Biochemist: The target is a putative Fis-like DNA-binding protein from Gammaproteobacteria.

Target sequence: MKHPVTTGQESSAETQTLRDSVELAMNNYFEHLDGQDVNEVYQMVMSEVEAPLLEVVMRYTRDNQTKASQVLGLNRGTLRKKLKQYGLL

Starting binder: SKKEKKRILLRLALEEQALKGQAQYLSNLIKKSGGEEADEFRKTKKIVEKMIAANQKAQEKTVKEIHQ

Predicted structure:
Amino acid sequence: MKHPVTTGQESSAETQTLRDSVELAMNNYFEHLDGQDVNEVYQMVMSEVEAPLLEVVMRYTRDNQTKASQVLGLNRGTLRKKLKQYGLL
Amino acid sequence: SKKEKKRILLRLALEEQALKGQAQYLSNLIKKSGGEEADEFRKTKKIVEKMIAANQKAQEKTVKEIHQ
């Protein structure tokens, strides 16, 4: 039996992308808040992605901050600040 | 605190969508598979569905705590 051929670009309705997931999650989140105030949403969302990204890249580069900054496309000062922010230093 | 519960709710919401994406991906694999391979994907999908249900229950509890 042959599997049907689909592409992620042409079949996005069959596959939930990360972009779609974030949009759906945030719509649902604000709906659940139902008028409750909230602040720091940017940091809350970004930290869910940024923290594990930094952890993986630091492991990949064997804790070499110069190489990690190159991989991430961040200057070293910025990387160091983010590492401190997430308790990774 | 309500601030911490709002953070937990946001994390749960993101996790729910990630889990639903996994379930959808498994459904696609089941359609393309047959026999025991499809049965293995069905078993995994049921586990993911249980994780979604548990997540939704946690969201419900957290929402109640935020609105108290």

Structural biologist: All the structures and outcomes here are computed, and none has been checked by experiment.

Biochemist: Take the binder replacements L10->V in helix 1 and Q59->E in helix 2. Are they affinity-enhancing, reducing or neutral?

Structural biologist: Enhancing, by prediction, so this mutant becomes the reference. Valine keeps leucine's hydrophobic contacts with target Y29, M44 and V45 but no longer reaches M26. Position 59 only grazes target N28 and H32 either way. Nearby, binder K6 gains contact with target M44, and K2 hydrogen-bonds to target Q36. The shorter side chain may let the helix settle differently, though neither replacement is tested alone.

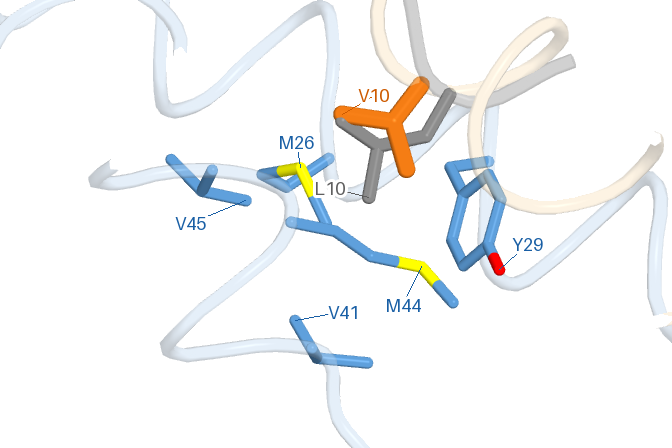
L10->V beside target M26, Y29, M44 and V45, with the old side chain gray, the new one orange and target residues blue. In every panel, a dashed line is a polar contact in that particular model; the text goes by what most predictions agree on, which may be fewer bonds.

Biochemist: Do R11->K and K20->D, both in helix 1, weaken or strengthen the grip?

Structural biologist: They are predicted to weaken it. Arginine forms a salt bridge with target E48, whereas lysine lies against that residue without the bridge. Position 20 has no lasting contact in either form. Arginine's broad guanidinium group probably meets the carboxylate more easily.

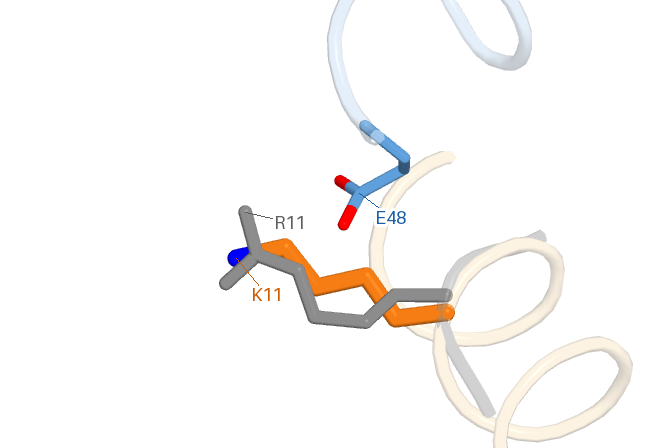
R11->K next to target E48.

Biochemist: With A13->I and Q24->S in the same helix, is binding increased, decreased or unchanged?

Structural biologist: Decreased, in the model. Alanine touches only target A25, while isoleucine also reaches N28, Y29 and H32. Position 24 stays free of the target. The added contacts don't explain the decline, although a side chain that branches so near the backbone may sit awkwardly.

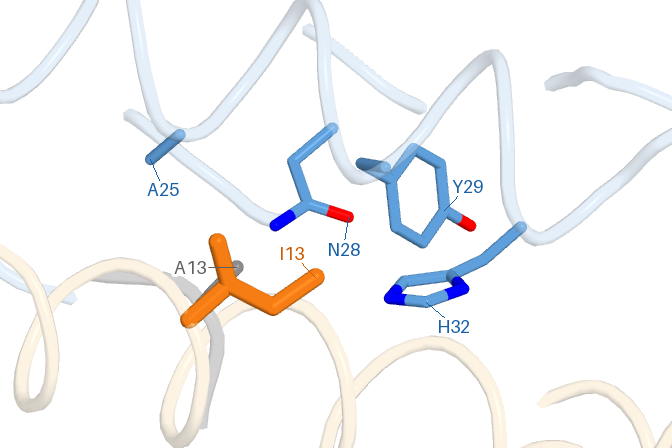
A13->I among target A25, N28, Y29 and H32.

Biochemist: Is complex formation favoured by K6->R and Q24->R in helix 1, with E59->D and H67->Y in helix 2?

Structural biologist: It is predicted to be strongly disfavoured, with no reliable binding arrangement. In the reference, K6 rests on target L33 and M44 and hydrogen-bonds to the backbone of D37. Binder H67 bonds to target Q36 and the backbone of H32. Disturbing either could matter more than the changes at the scarcely engaged positions 24 and 59.

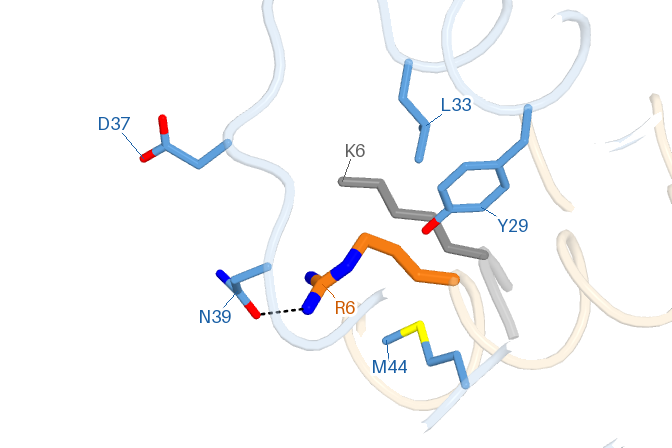
K6->R near target Y29, L33, D37 and M44.

Biochemist: Are K6->L and H67->D tolerated without loss of affinity?

Structural biologist: No, predicted affinity falls sharply, and the binder's placement is again uncertain. Leucine offers a greasy surface but lacks lysine's amino group for the target's D37 backbone. Aspartate replaces the histidine ring with a short, negative side chain near target D34. Either could be responsible.

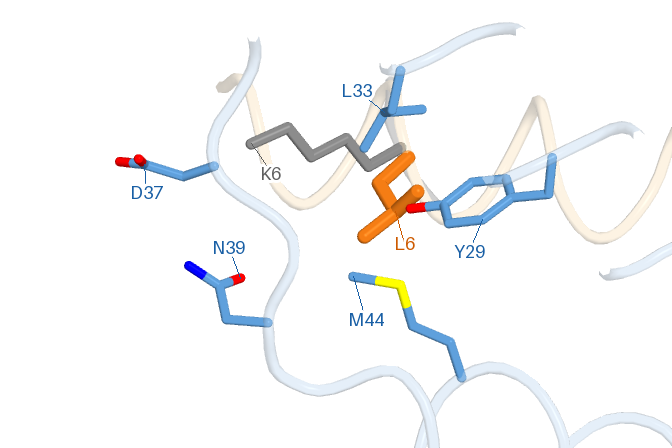
K6->L laid onto the reference pose, near target Y29, L33, D37 and M44.

Biochemist: Should K6->V with V10->F be avoided?

Structural biologist: Yes, modelled binding drops steeply, leaving no trustworthy complex to inspect. Valine at 6 cannot supply lysine's reach or hydrogen bond, and phenylalanine may crowd the space V10 occupies against target Y29, M44 and V45.

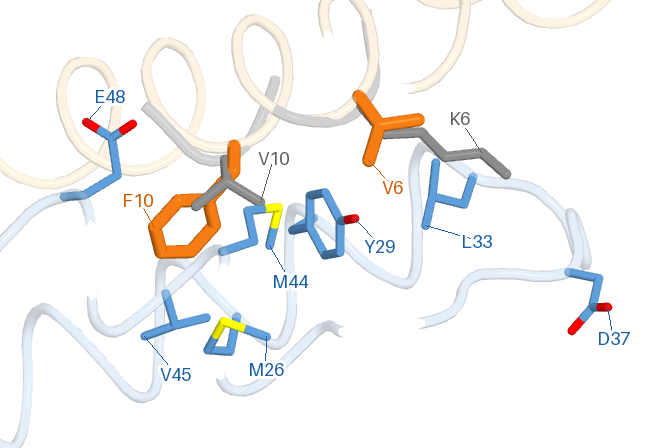
V10->F and K6->V near target M26, Y29, L33, D37, M44 and V45.

Biochemist: How would you categorise K2->L, L14->I and Q24->H, all in helix 1?

Structural biologist: As affinity-reducing in the prediction. Leucine at 14 contacts target V22, A25 and E48, but isoleucine keeps only E48. Position 2 gives up its hydrogen bond to target Q36, and H24 merely brushes target A13. Both the lost hydrophobic packing and the lost bond plausibly contribute.

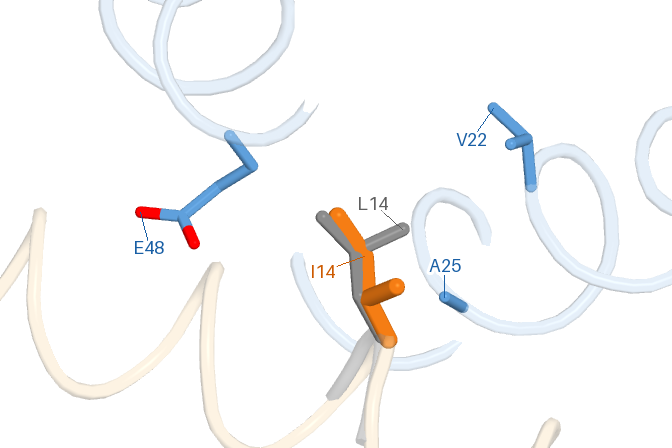
L14->I beside target V22, A25 and E48.

Biochemist: What do L9->V and V10->M in helix 1, plus H67->I, do to the grip?

Structural biologist: They weaken the computed grip. Position 9 still meets target Y29, and methionine extends the contacts at 10 to target M26 and V41. Isoleucine at 67, however, loses histidine's hydrogen bonds to target H32 and Q36, and binder K2 also lets go of Q36. New bonds from binder E59 to target N28 and H32 apparently don't compensate.

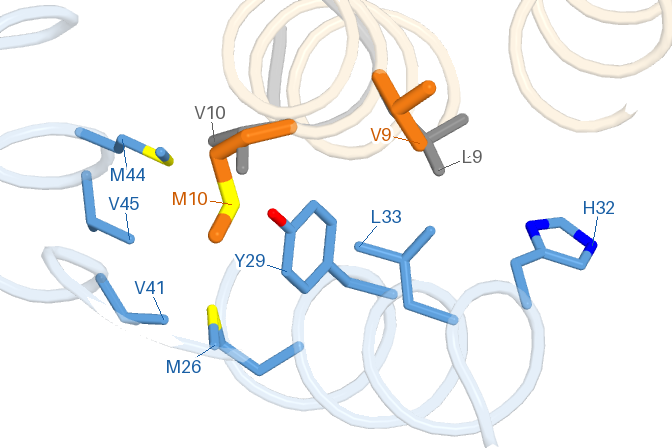
V10->M and L9->V near target M26, Y29, V41, M44 and V45.

Biochemist: Classify the effect of K6->Y, L9->V, G21->R and E59->N on binding.

Structural biologist: Greatly decreased, according to the prediction, which finds no dependable pose. In the reference, L9 leans on target Y29, while G21 in helix 1 and E59 hardly reach the target. I suspect position 6, where a rigid ring replaces the flexible lysine, but the other replacements cloud that reading.

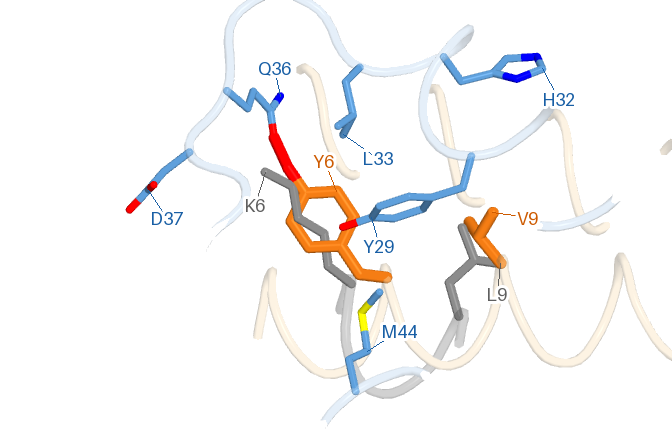
K6->Y and L9->V near target Y29, L33, D37 and M44.

Biochemist: Do A13->I, Q24->L, I66->H and H67->Y favour or disfavour the complex?

Structural biologist: They heavily disfavour it in the model, and no convincing arrangement emerges even with K6 intact. In the reference, I66 and H67 at the end of helix 2 both lie against target Q36. A polar ring at 66 and a larger one at 67 may spoil that fit, though isoleucine at 13 is also suspect.

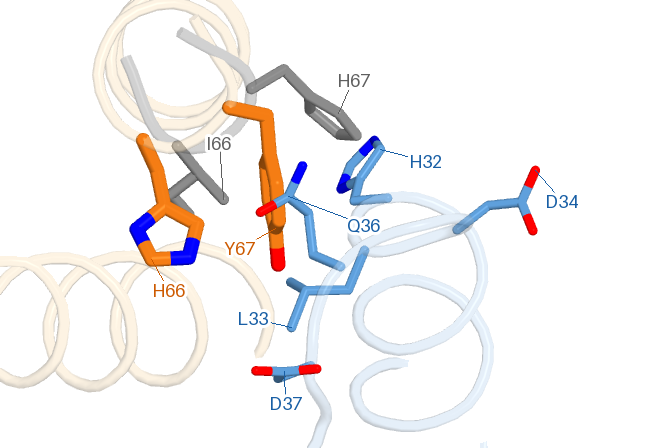
H67->Y and I66->H laid onto the reference pose, near target H32, L33, D34 and Q36.

Biochemist: Does the binder tolerate R7->Y and A13->L in helix 1, together with E59->Q?

Structural biologist: Yes, and predicted affinity even improves, making this the new reference. Arginine only skims target M44, whereas tyrosine lays its ring against Q43 and M44 and hydrogen-bonds to E40. Leucine at 13 adds target N28, Y29 and H32 to alanine's contact with A25. Isoleucine reaches those same residues, so shape may matter, but the accompanying replacements differ too. Position 59, back to glutamine, barely engages.

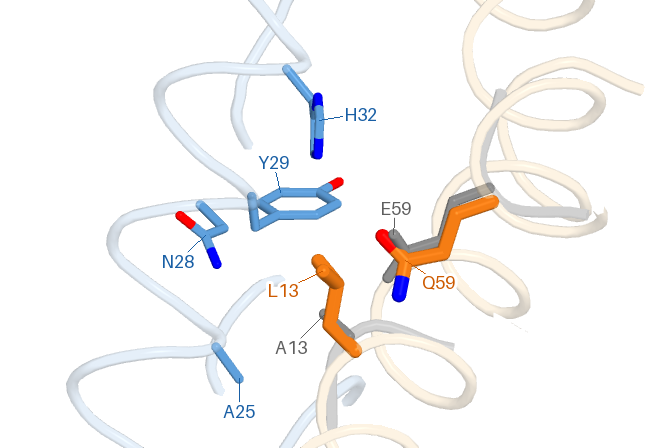
A13->L and E59->Q near target A25, N28, Y29 and H32.

Biochemist: Is V10->A with L13->A something to avoid?

Structural biologist: Yes, expected binding drops a long way. Of their target partners, position 10 retains only Y29 and position 13 only A25. Binder K6 also loses its packing against target Y29 and M44. Methyl groups seem too small to cover this hydrophobic patch.

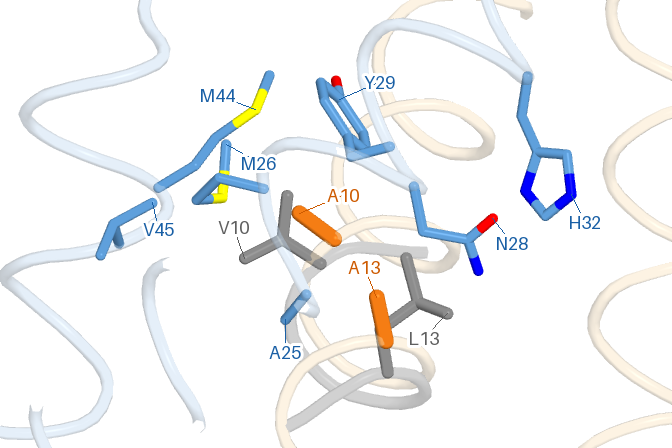
V10->A and L13->A facing target A25, N28, Y29, H32, M44 and V45.

Biochemist: Which category fits I8->T, L14->F and Q17->N in helix 1, with V63->T in helix 2?

Structural biologist: Affinity-enhancing, as modelled, and this mutant takes over as the reference. Phenylalanine keeps leucine's contacts with target V22, A25 and E48. Glutamine at 17 simply rests on target S21 and L24, while the shorter asparagine touches T15 and hydrogen-bonds to both the side chain and backbone of S21. Threonine at 63 preserves valine's packing on target H32 and adds a hydrogen bond, and binder Q59 now bonds there too. Position 8 has no lasting contact.

The new polar pairings may outweigh the losses, which include binder Y7's bond to target E40, but no single replacement can be credited.

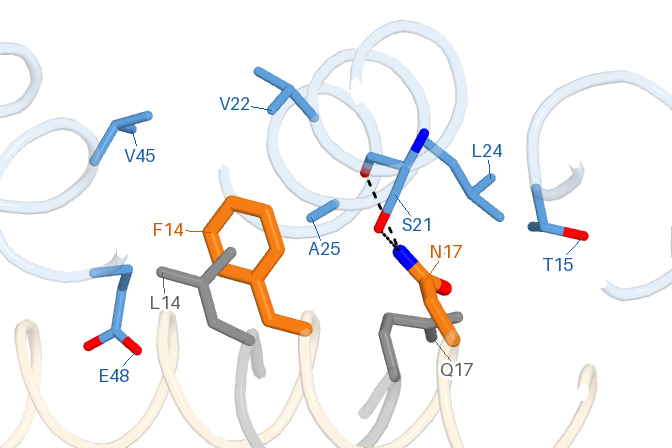
Q17->N and L14->F near target T15, S21, V22, L24, A25 and E48.

Biochemist: Do K20->A and Q24->P tighten or loosen the grip?

Structural biologist: Neither. The predicted grip is essentially unchanged, and the reference stays. Position 20 remains clear of the target, and position 24 trades a glancing touch on target Q9 for one on S12. Proline usually disrupts helices, but this stretch appears to contribute little to the interface.

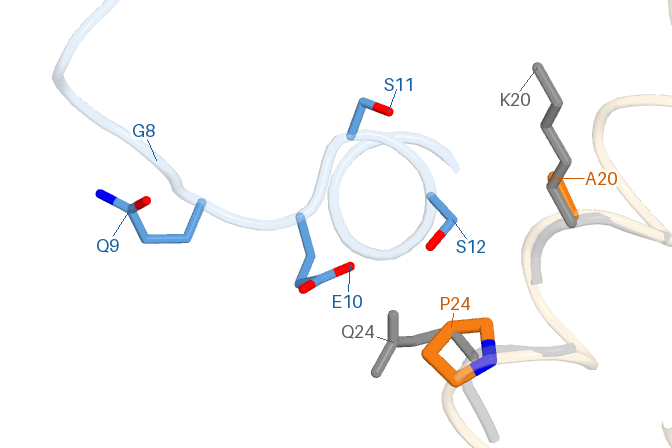
Q24->P and K20->A near the target stretch from G8 to S12.

Biochemist: Does binding rise, fall or hold with K6->V, V10->I and Y25->F in helix 1?

Structural biologist: It falls a great deal in the prediction, with no credible docked position. Y25 has no regular target partner, and isoleucine only modestly enlarges V10, which sits on target Y29 and M44. Losing K6's bond to the target's D37 backbone is the likeliest cause, since every mutant lacking that lysine fares this poorly, though always alongside other replacements.

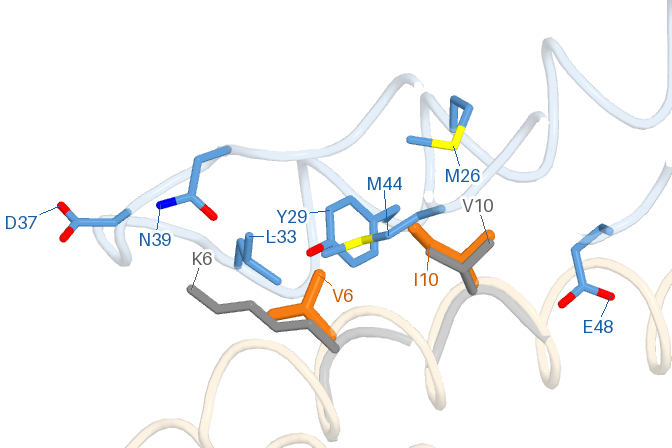
K6->V and V10->I laid onto the reference pose, near target Y29, L33, D37 and M44.

Biochemist: Is complex formation helped or hindered by V10->L, K20->Q and Q22->F in helix 1?

Structural biologist: Hindered, the model says. Leucine keeps target M44 and gains V45 but loses Y29. Binder Y7 slips off target Q43, F14 off E48 and H67 off D34. Positions 20 and 22 stay out of contact, so I infer that the longer side chain at 10 shifts the fit.

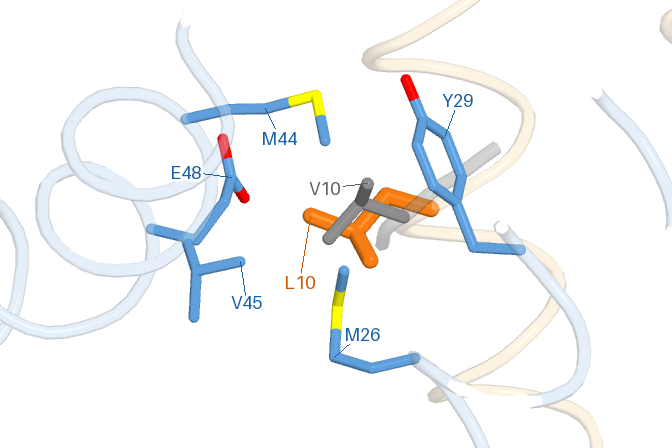
V10->L beside target M26, Y29, M44 and V45.

Biochemist: Which design is best overall?

Structural biologist: The current reference, which carries R7->Y, I8->T, L10->V, A13->L, L14->F, Q17->N and V63->T. Its predicted binding is far better than the starting binder's, and its interface is modelled with confidence.

Final binder: SKKEKKYTLVRLLFEENALKGQAQYLSNLIKKSGGEEADEFRKTKKIVEKMIAANQKAQEKTTKEIHQ

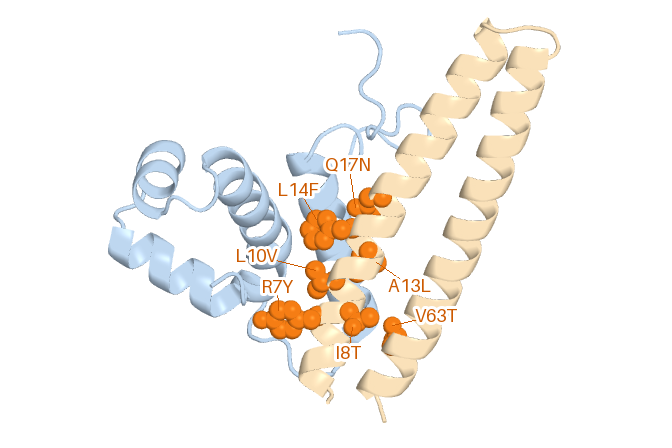
The final complex, with the target pale blue, the binder pale orange and the side chains that differ from the start as orange spheres.

Biochemist: What does this target want from a binder?

Structural biologist: The predictions favour a hydrophobic face on helix 1, fitted to target V22, A25, Y29 and M44. That means a compact valine at binder position 10, leucines at 9 and 13, and aromatic rings at 7 and 14. Around it they favour polar partners: K6 for the target's D37 backbone, R11 for E48, N17 for S21, and K2 and K3 for Q36 and E40. On helix 2, Q59, T63 and H67 hydrogen-bond to target H32, while I66 covers L33 and Q36.

They argue against replacing K6 or H67, shortening R11 to lysine, enlarging V10, putting isoleucine at 13 or 14, or trimming both 10 and 13 to alanine. Positions 20 and 24 look more forgiving. Because the replacements come in groups, each of these preferences is an inference.